The target was maestro heat-like repeat-containing protein family member 2A from Testudinoidea, possibly a single domain of it.

Target sequence: MENHAELLDCVVLLARSSPDDLIAFLLSQLEIENEAVRVASLNLLSAIVGADLPETRVKNFLIVKAVKSTFSDQTAKVRKAVLHFIRRLLSSGSVENCAAWDMVAHVFREFSVSTSKLVRRVLNT

Starting binder sequence: MTQEEFEKEFGLSEEQALIQAFAMIDIMEKMLDEEVMEKNPNAPLEAYRRFQRYLNGEEGPEPFLN

Here is the predicted structure of the unmutated complex.
Amino acid sequence: MENHAELLDCVVLLARSSPDDLIAFLLSQLEIENEAVRVASLNLLSAIVGADLPETRVKNFLIVKAVKSTFSDQTAKVRKAVLHFIRRLLSSGSVENCAAWDMVAHVFREFSVSTSKLVRRVLNT
Amino acid sequence: MTQEEFEKEFGLSEEQALIQAFAMIDIMEKMLDEEVMEKNPNAPLEAYRRFQRYLNGEEGPEPFLN
Repeated sequence: MENHAELLDCVVLLARSSPDDLIAFLLSQLEIENEAVRVASLNLLSAIVGADLPETRVKNFLIVKAVKSTFSDQTAKVRKAVLHFIRRLLSSGSVENCAAWDMVAHVFREFSVSTSKLVRRVLNT
Repeated sequence: MTQEEFEKEFGLSEEQALIQAFAMIDIMEKMLDEEVMEKNPNAPLEAYRRFQRYLNGEEGPEPFLN
């Protein structure tokens, strides 16, 4: 746990110095066959978006686009990592809300109509 | 889409859209968690009912805004 937090802090510092190279590398890792690598990359991208640094902010749309396309046809562990990414995205307020809401809507539609119907029915406003 | 478009598609007020998104994410995370579903298959429904209590004024938003 604590080592993960320190690693994430280091990745954020690297994002300040070499944002383009780091982000491109992490995005390429989302396509790699190894599930654990894909999950780790999502967690690191999540930290970058959550930190909302001036150096990386302009890339947030690219990150969100790549993560959105990663959700379909993925294992439960990868899908959970995407949901965690969305949670951080919404909490930070750092990305233009339309990209974040696109991703939320995409995930809601894919998961289950029954889940969306239950929430929609309760919140019919 | 904008937040407003999301609210319209899912029947939400501005104030409730963020809380609904977090509540839905929480429900889906439980559905995807093999250990959680093994120990308590009703965990997603319980999370949904907690959100319902928020909507009825029986619970504050803090559980969903973490």

All structures and binding outcomes described here were computed predictions, and none was measured.

## Variant 1: binder position 31

With Met31Arg in place, predicted binding rose sharply. The starting design had no reliable modelled placement on the target, whereas this variant docked with Arg31, on its second helix, hydrogen-bonded to the target's Ser114. That bond may have helped settle the binder, although it hardly explained so large a gain. The variant became the baseline.

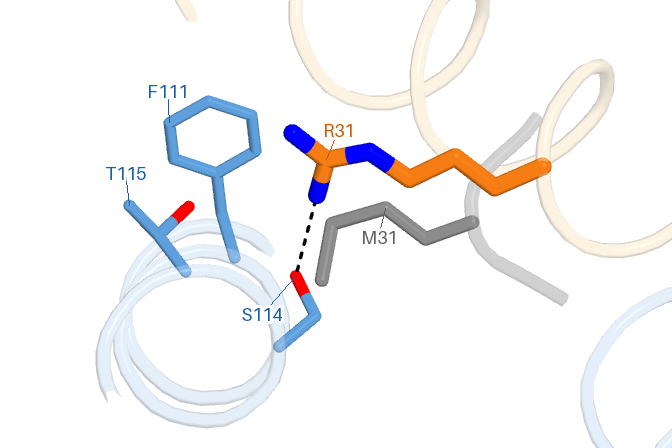
Met31Arg is shown near the target's Phe111, Ser114 and Thr115, with the old side chain gray, the new one orange and target residues blue. In every panel, a dashed line is a polar contact in that particular model; the text counts only contacts that most of the models share.

## Variant 2: binder position 6

The next swap, Phe6Asn, was predicted to be strongly destabilizing for binding. In the first helix, Phe6 had rested against the target's Trp101, Val104, Ala105 and Phe108, and with Asn the binder no longer docked convincingly. A small polar amide was probably a poor cover for this hydrophobic patch. The baseline was kept.

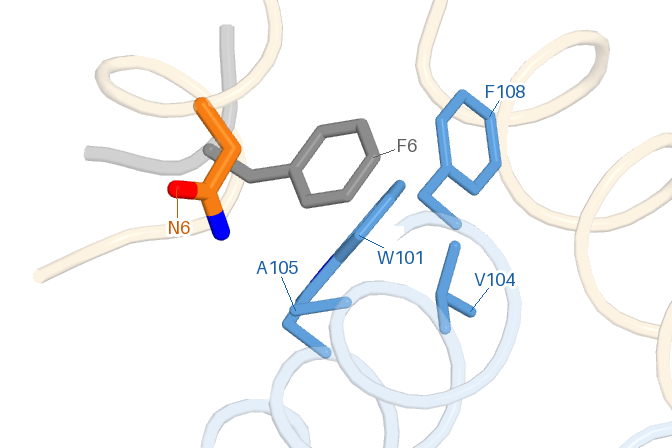
Phe6Asn is laid onto the earlier pose beside the target's Trp101, Val104, Ala105 and Phe108.

## Variant 3: binder position 33

The computed binding call for Asp33Ser was a loss. Asp33, in a loop, had formed a salt bridge with the target's Lys80, which the shorter, uncharged Ser only grazed. The binder's Phe51 also left the target's Leu44. The missing charge pair was the likeliest cause, and Asp33 stayed.

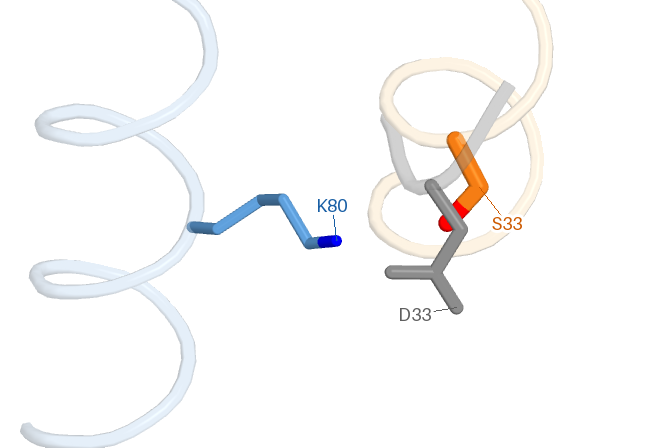
Asp33Ser is shown with the target's Lys80.

## Variant 4: binder positions 6, 10 and 33

When Phe6Gln + Phe10Trp + Asp33Glu was present, the binder's predicted hold loosened greatly. No dependable complex emerged. Both phenylalanines had lain on the target's Ala105 and Phe108, and Asp33 had paired with its Lys80. Glu preserved the charge, so polarity at position 6 or bulk at position 10 seemed more suspect, but neither was isolated. All three swaps were dropped.

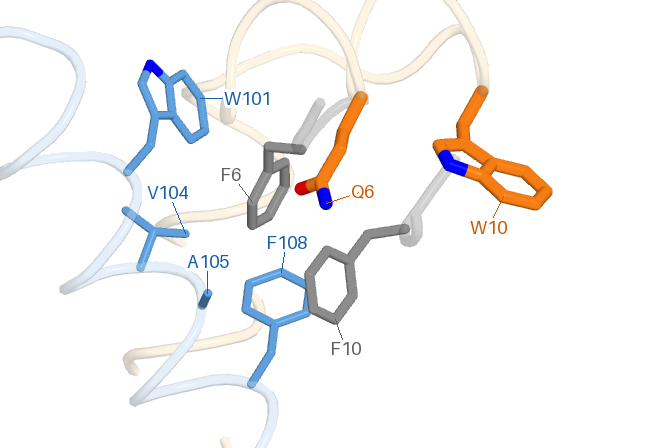
Phe6Gln and Phe10Trp are laid onto the earlier pose by the target's Trp101, Val104, Ala105 and Phe108.

## Variant 5: binder positions 19, 31 and 38

The effect of Ile19Val + Arg31Ile + Glu38Arg on predicted binding was favorable. Position 19 made no lasting target contact with either side chain. Ile31 gave up the hydrogen bond and only brushed the target's Ser114 and Leu118, while Arg38, in the third helix, forfeited a salt bridge to the target's Lys77.

The binder shifted, bringing its Met1, Met28 and Pro44 against the target's Ala105, Ser114 and Leu118, respectively. Its Asp26 parted from the target's Arg87, and its Tyr48 and Phe51 from the target's Leu7 and Leu44. The new seating may have outweighed these losses, though no single swap could be credited. This variant became the baseline.

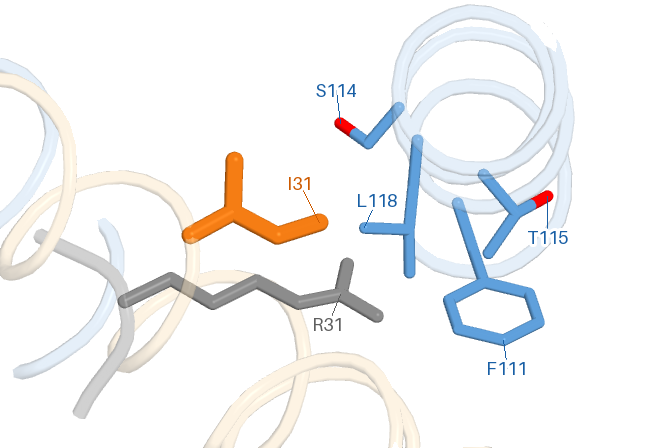
Arg31Ile is shown near the target's Phe111, Ser114, Thr115 and Leu118.

## Variant 6: binder position 52

With Gln52Val in place, predicted binding fell steeply. The model could no longer place the binder with confidence. Gln52, in the fourth helix, had no persistent contact with the target, so the contacts did not explain the result. The baseline stood.

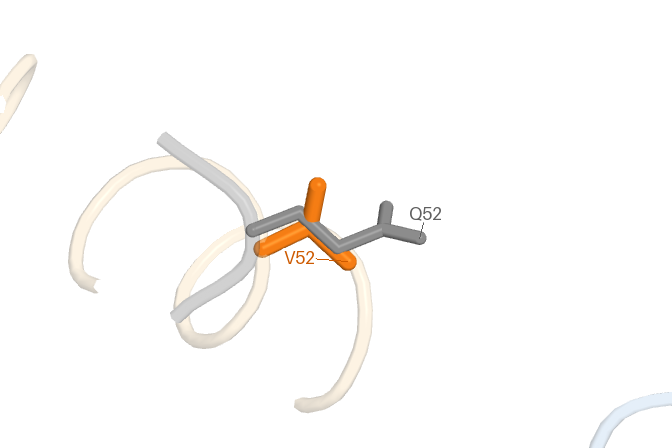
Gln52Val is laid onto the earlier pose, with no target residue close enough to draw.

## Variant 7: binder positions 28, 31 and 32

The combination Met28Phe + Ile31Tyr + Leu32Asp was computed to be destabilizing for binding. Phe28 retained the target's Leu83 and Phe111 but lost its Glu110 and Ser114, and Tyr31 found no regular partner. Leu32 had packed against the target's Ala76, Arg79 and Lys80, whereas Asp32 formed a salt bridge with Arg79.

The binder's Asp26 regained the target's Arg87, but its Asp33, Val36 and Phe51 lost their respective partners, Lys80, Ala76 and Phe111. The new charge pairs apparently did not repay these losses, and the swaps were discarded.

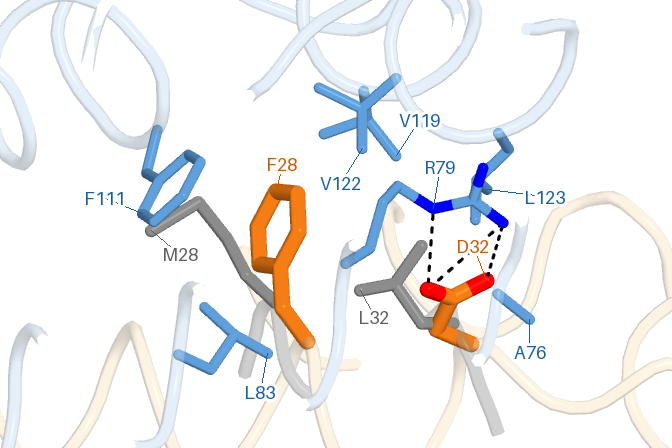
Met28Phe and Leu32Asp are shown with target residues including Ala76, Arg79, Leu83 and Phe111.

## Variant 8: binder positions 6, 14 and 20

For Phe6Asp + Glu14Asp + Gln20Phe, the predicted binding call was a loss. Asp6 abandoned the hydrophobic patch, and the shorter Asp14 no longer reached the target's Trp101. Phe20 lay against the target's Phe108, as Gln20 had. In a shifted pose, the binder's Leu18 and Ala21 met Trp101 and its Ile25 met Phe108, while its Met1 came away from the target's Trp101, Asp102 and Ala105. This repacking may have compensated in part, but the baseline remained.

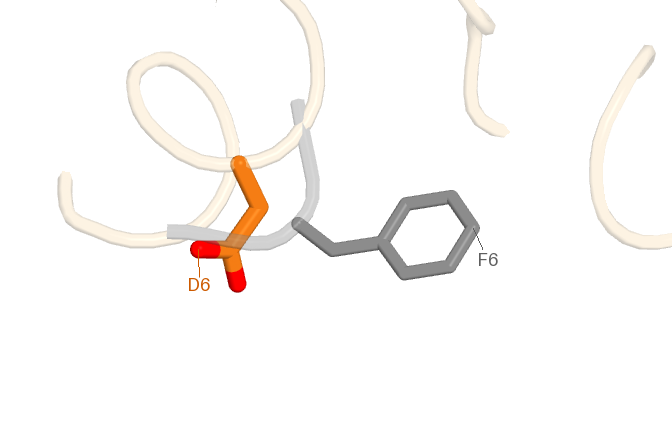
Phe6Asp is shown with the old binder laid onto the new pose and no target residue near enough to draw.

## Variant 9: binder position 48

Once Tyr48Phe was present, the binder's modelled hold loosened markedly. Tyr48, in the fourth helix, had packed against the target's Phe111, Thr115 and Leu118, and removing only its hydroxyl left the docking uncertain. No hydrogen bond to the target had been seen for that group, so the contacts offered no clear reason. Tyr48 was retained.

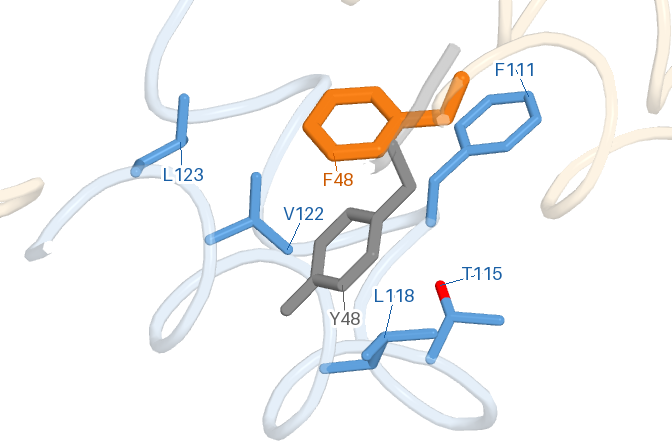
Tyr48Phe is shown with target residues including Phe111, Thr115 and Leu118.

## Variant 10: binder positions 28, 29 and 48

The predicted effect of Met28Phe + Glu29Met + Tyr48Ala on binding was highly detrimental. No trustworthy pose remained. Phe replaced the flexible Met28 beside the target's Leu83 and Phe111, Met could not reproduce Glu29's salt bridge to the target's Arg87, and Ala removed the Tyr48 ring. Any of these could have contributed, and none was adopted.

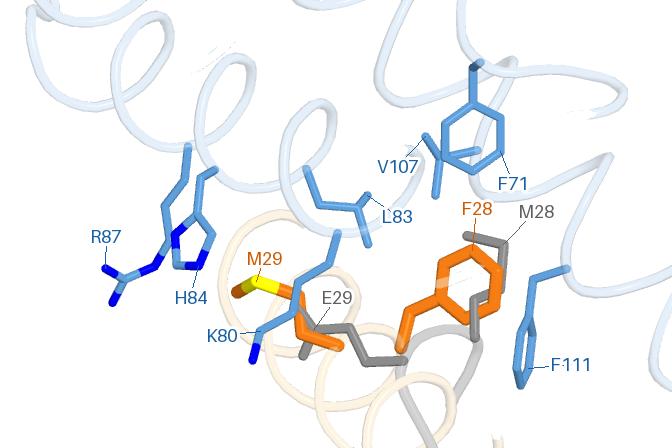
Met28Phe and Glu29Met are shown with target residues including Leu83, Arg87 and Phe111.

## Variant 11: binder positions 1, 10 and 33

With Met1Ser + Phe10Leu + Asp33Ser in place, computed binding dropped sharply. The binder had no well-defined placement. Met1 had packed on the target's Trp101 and Ala105, with a backbone hydrogen bond to its Asp102, and Phe10 had covered its Ala105 and Phe108. Smaller side chains there probably compounded the loss already seen with Asp33Ser alone. The baseline was unchanged.

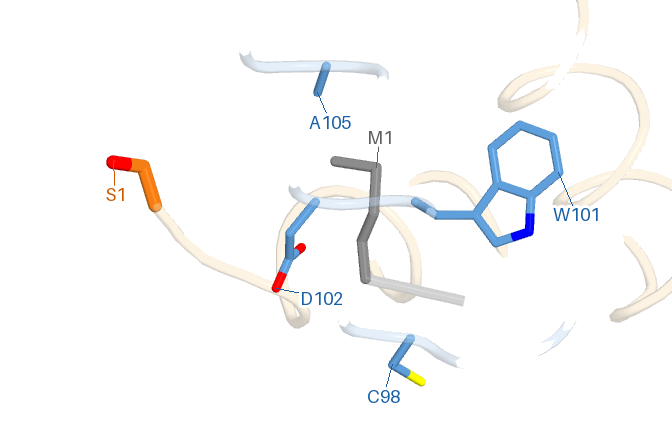
Met1Ser is laid onto the earlier pose beside the target's Cys98, Trp101, Asp102 and Ala105.

## Variant 12: binder positions 2, 3 and 25

The variant carrying Thr2Leu + Gln3Glu + Ile25Leu was predicted to bind far more weakly. Its position on the target was unresolved. Thr2 and Gln3 had touched the target's Cys98 and Trp101, respectively, while Ile25 had nestled among its Leu83, Ile86, Arg87 and Val107. Leu branches differently from Ile and may have fitted poorly, although the other swaps could equally have been responsible. The set was rejected.

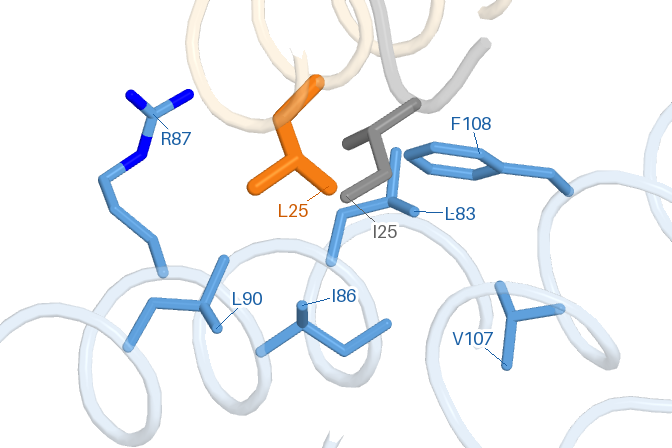
Ile25Leu is shown among target residues including Leu83, Ile86, Arg87 and Val107.

## Variant 13: binder position 20

The modelled binding call for Gln20Glu was a large loss. Gln20, in the second helix, had leaned on the target's Phe108, and with Glu no credible complex formed. The two side chains are similar in shape, which suggested that a negative charge was costly beside this aromatic ring. Gln20 stayed.

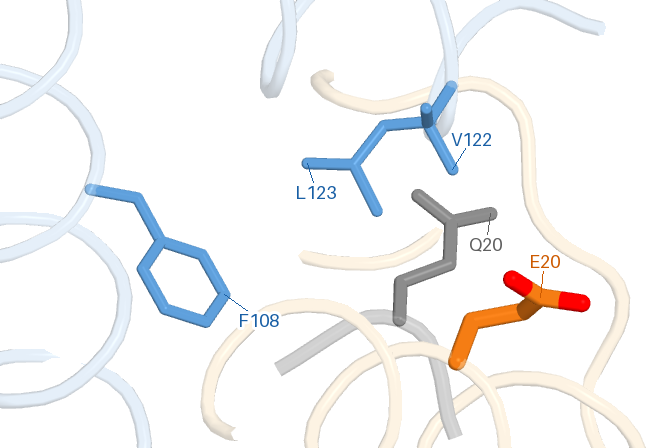
Gln20Glu is shown with the target's Phe108, Val122 and Leu123.

## Variant 14: binder positions 6, 27 and 36

When Phe6Ile + Ile27Tyr + Val36Ile was present, the expected hold on the target slackened severely. Docking was again unreliable. Ile6 was hydrophobic but lacked the broad ring that had covered the patch around the target's Trp101. The other swaps enlarged residues that had rested on the target's Phe111 and Ala76, so crowding was also possible. None was carried forward.

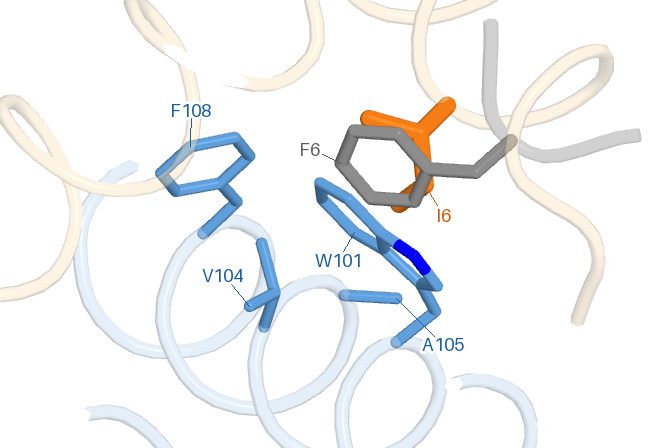
Phe6Ile is shown with the target's Trp101, Val104, Ala105 and Phe108.

## Variant 15: binder positions 20, 45 and 51

The effect of Gln20Phe + Leu45Gly + Phe51Lys on predicted binding was strongly detrimental. The binder found no settled pose. Leu45 and Phe51, in the fourth helix, had packed on the target's Val122 and Phe111. Gly removes a side chain and tends to weaken helices, while Lys brought charge to a hydrophobic contact. These seemed likelier causes than Phe20, which had kept the target's Phe108 contact in variant 8. The baseline held.

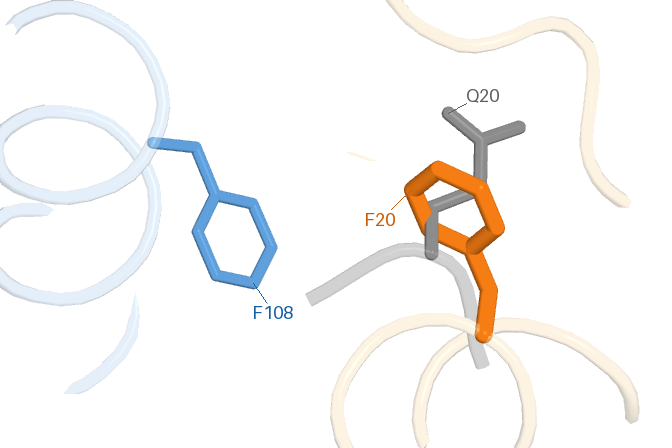
Gln20Phe is shown with the target's Phe108.

## Variant 16: binder positions 42, 44 and 52

With Asn42Lys + Pro44Val + Gln52Val in place, predicted binding rose greatly. All three lay in the fourth helix. Lys42 skimmed the target's Val122, where Asn had made no lasting contact, and Val44 packed on its Leu118 as Pro had. Position 52 still had no steady partner. The binder's Asp26 recovered its salt bridge to the target's Arg87, and its Met28 and Met37 reached the target's Val107 and Leu118, while its Val36 left Ala76.

Replacing proline may have let the helix seat better, but that swap was not isolated. Gln52Val had been very unfavorable alone, so its effect apparently depended on the accompanying swaps. This variant became the baseline.

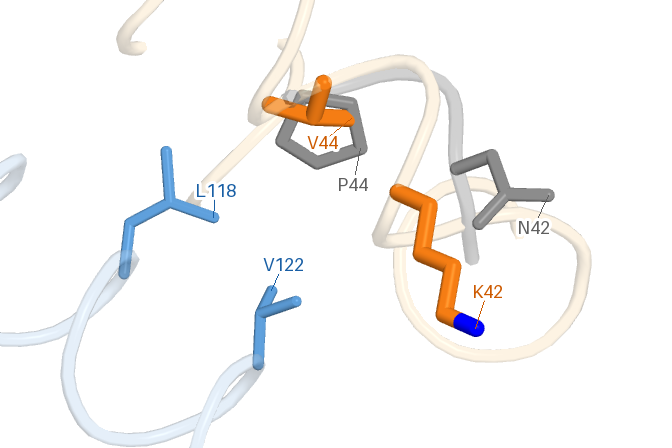
Pro44Val and Asn42Lys are shown with the target's Leu118 and Val122.

## Variant 17: binder position 28

The single swap Met28Trp was predicted to be severely destabilizing for binding. Met28 had fitted among the target's Leu83, Val107, Glu110, Phe111 and Ser114. Trp lost Val107 and Glu110, reached Thr115 and Leu118, and hydrogen-bonded to Thr115.

The binder's Met24, Ile27 and Met37 gained contacts, but its Ile25 lost the target's Arg87 and Val107, and the salt bridge from its Asp26 broke. The bulky ring probably disturbed the seating of the second helix, a cost the new contacts did not offset. Met28 was kept.

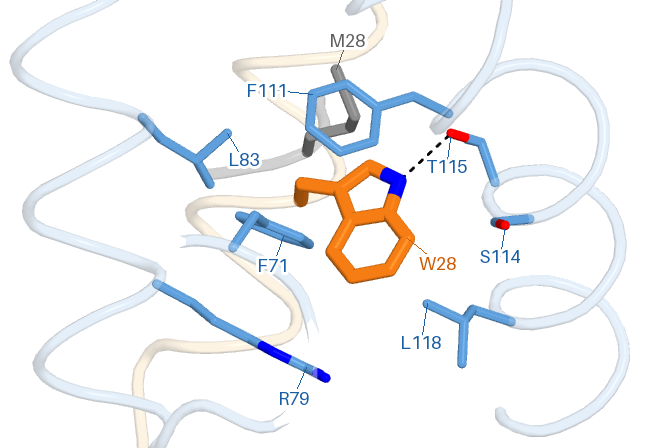
Met28Trp is shown with target residues including Leu83, Phe111, Ser114, Thr115 and Leu118.

## Variant 18: binder positions 9, 14 and 17

The computed binding call for Glu9Tyr + Glu14Phe + Ala17Tyr was a large loss. Tyr9 surrendered a salt bridge to the target's Arg109. Phe14 and Tyr17 stayed on the target's Trp101 and added its Asn97 and Val104, respectively. The binder moved and made new contacts through its Gln3, Met28 and Ile31, but its Met1 lost packing on Trp101 and backbone hydrogen bonds to the target's Cys98 and Asp102. The added rings may have crowded an already occupied patch, and the swaps were not kept.

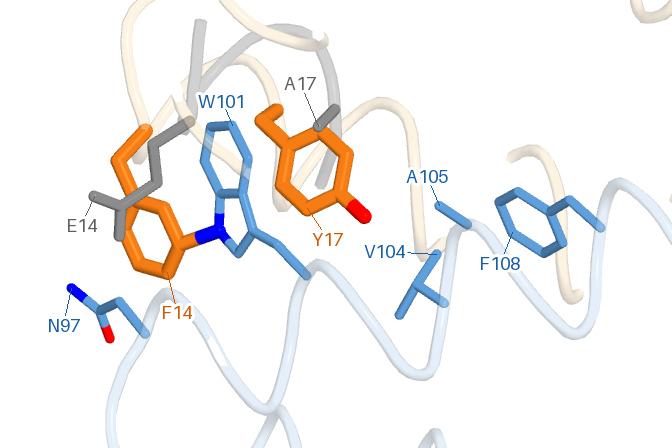
Ala17Tyr and Glu14Phe are shown with the target's Asn97, Trp101, Val104, Ala105 and Phe108.

## The resulting design

Variant 16 was the best overall, with a confidently modelled interface and far better predicted binding than the start. It carried Ile19Val + Met31Ile + Glu38Arg + Asn42Lys + Pro44Val + Gln52Val.

Final binder sequence: MTQEEFEKEFGLSEEQALVQAFAMIDIMEKILDEEVMRKNPKAVLEAYRRFVRYLNGEEGPEPFLN

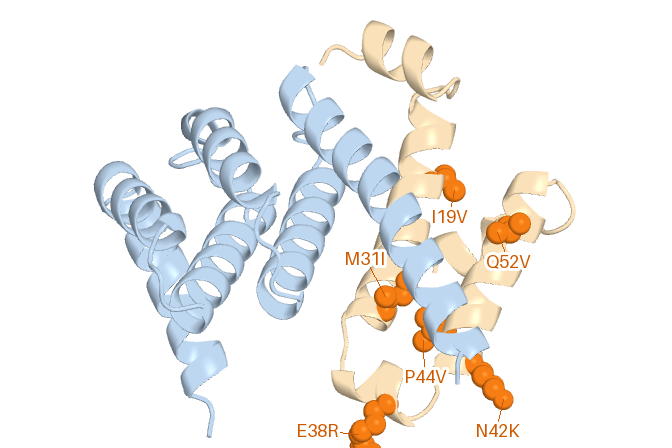
The whole final complex is shown with the target pale blue, the binder pale orange and side chains that differ from the start as orange spheres.

## What the predictions favored

The predictions favored broad hydrophobic coverage of the target's helices. The binder's Phe6 and Phe10, assisted by its Met1, covered the patch running from the target's Trp101 to Phe108, and every variant that replaced Phe6 fared worse. In the binder's second helix, Met24, Ile25, Ile27 and Met28 spanned the target's Leu83, Val107 and Phe111, with flexible Met preferred to Trp at position 28. The binder's Ile31, Met37, Val44, Leu45, Tyr48 and Phe51 extended the packing from the target's Phe111 to Val122, and position 48 favored Tyr even over Phe.

Around this core, the best design matched acidic binder residues to basic target residues: Glu9 to Arg109, Asp26 and Glu29 to Arg87, and Asp33 to Lys80. Only the last pairing was tested alone.

The predictions argued against small polar residues at binder position 6, negative charge at position 20, large rings at position 28 and, less certainly, extra bulk beside the target's Trp101. A new hydrogen bond or salt bridge was not enough to improve predicted binding in variants that also disrupted the existing packing.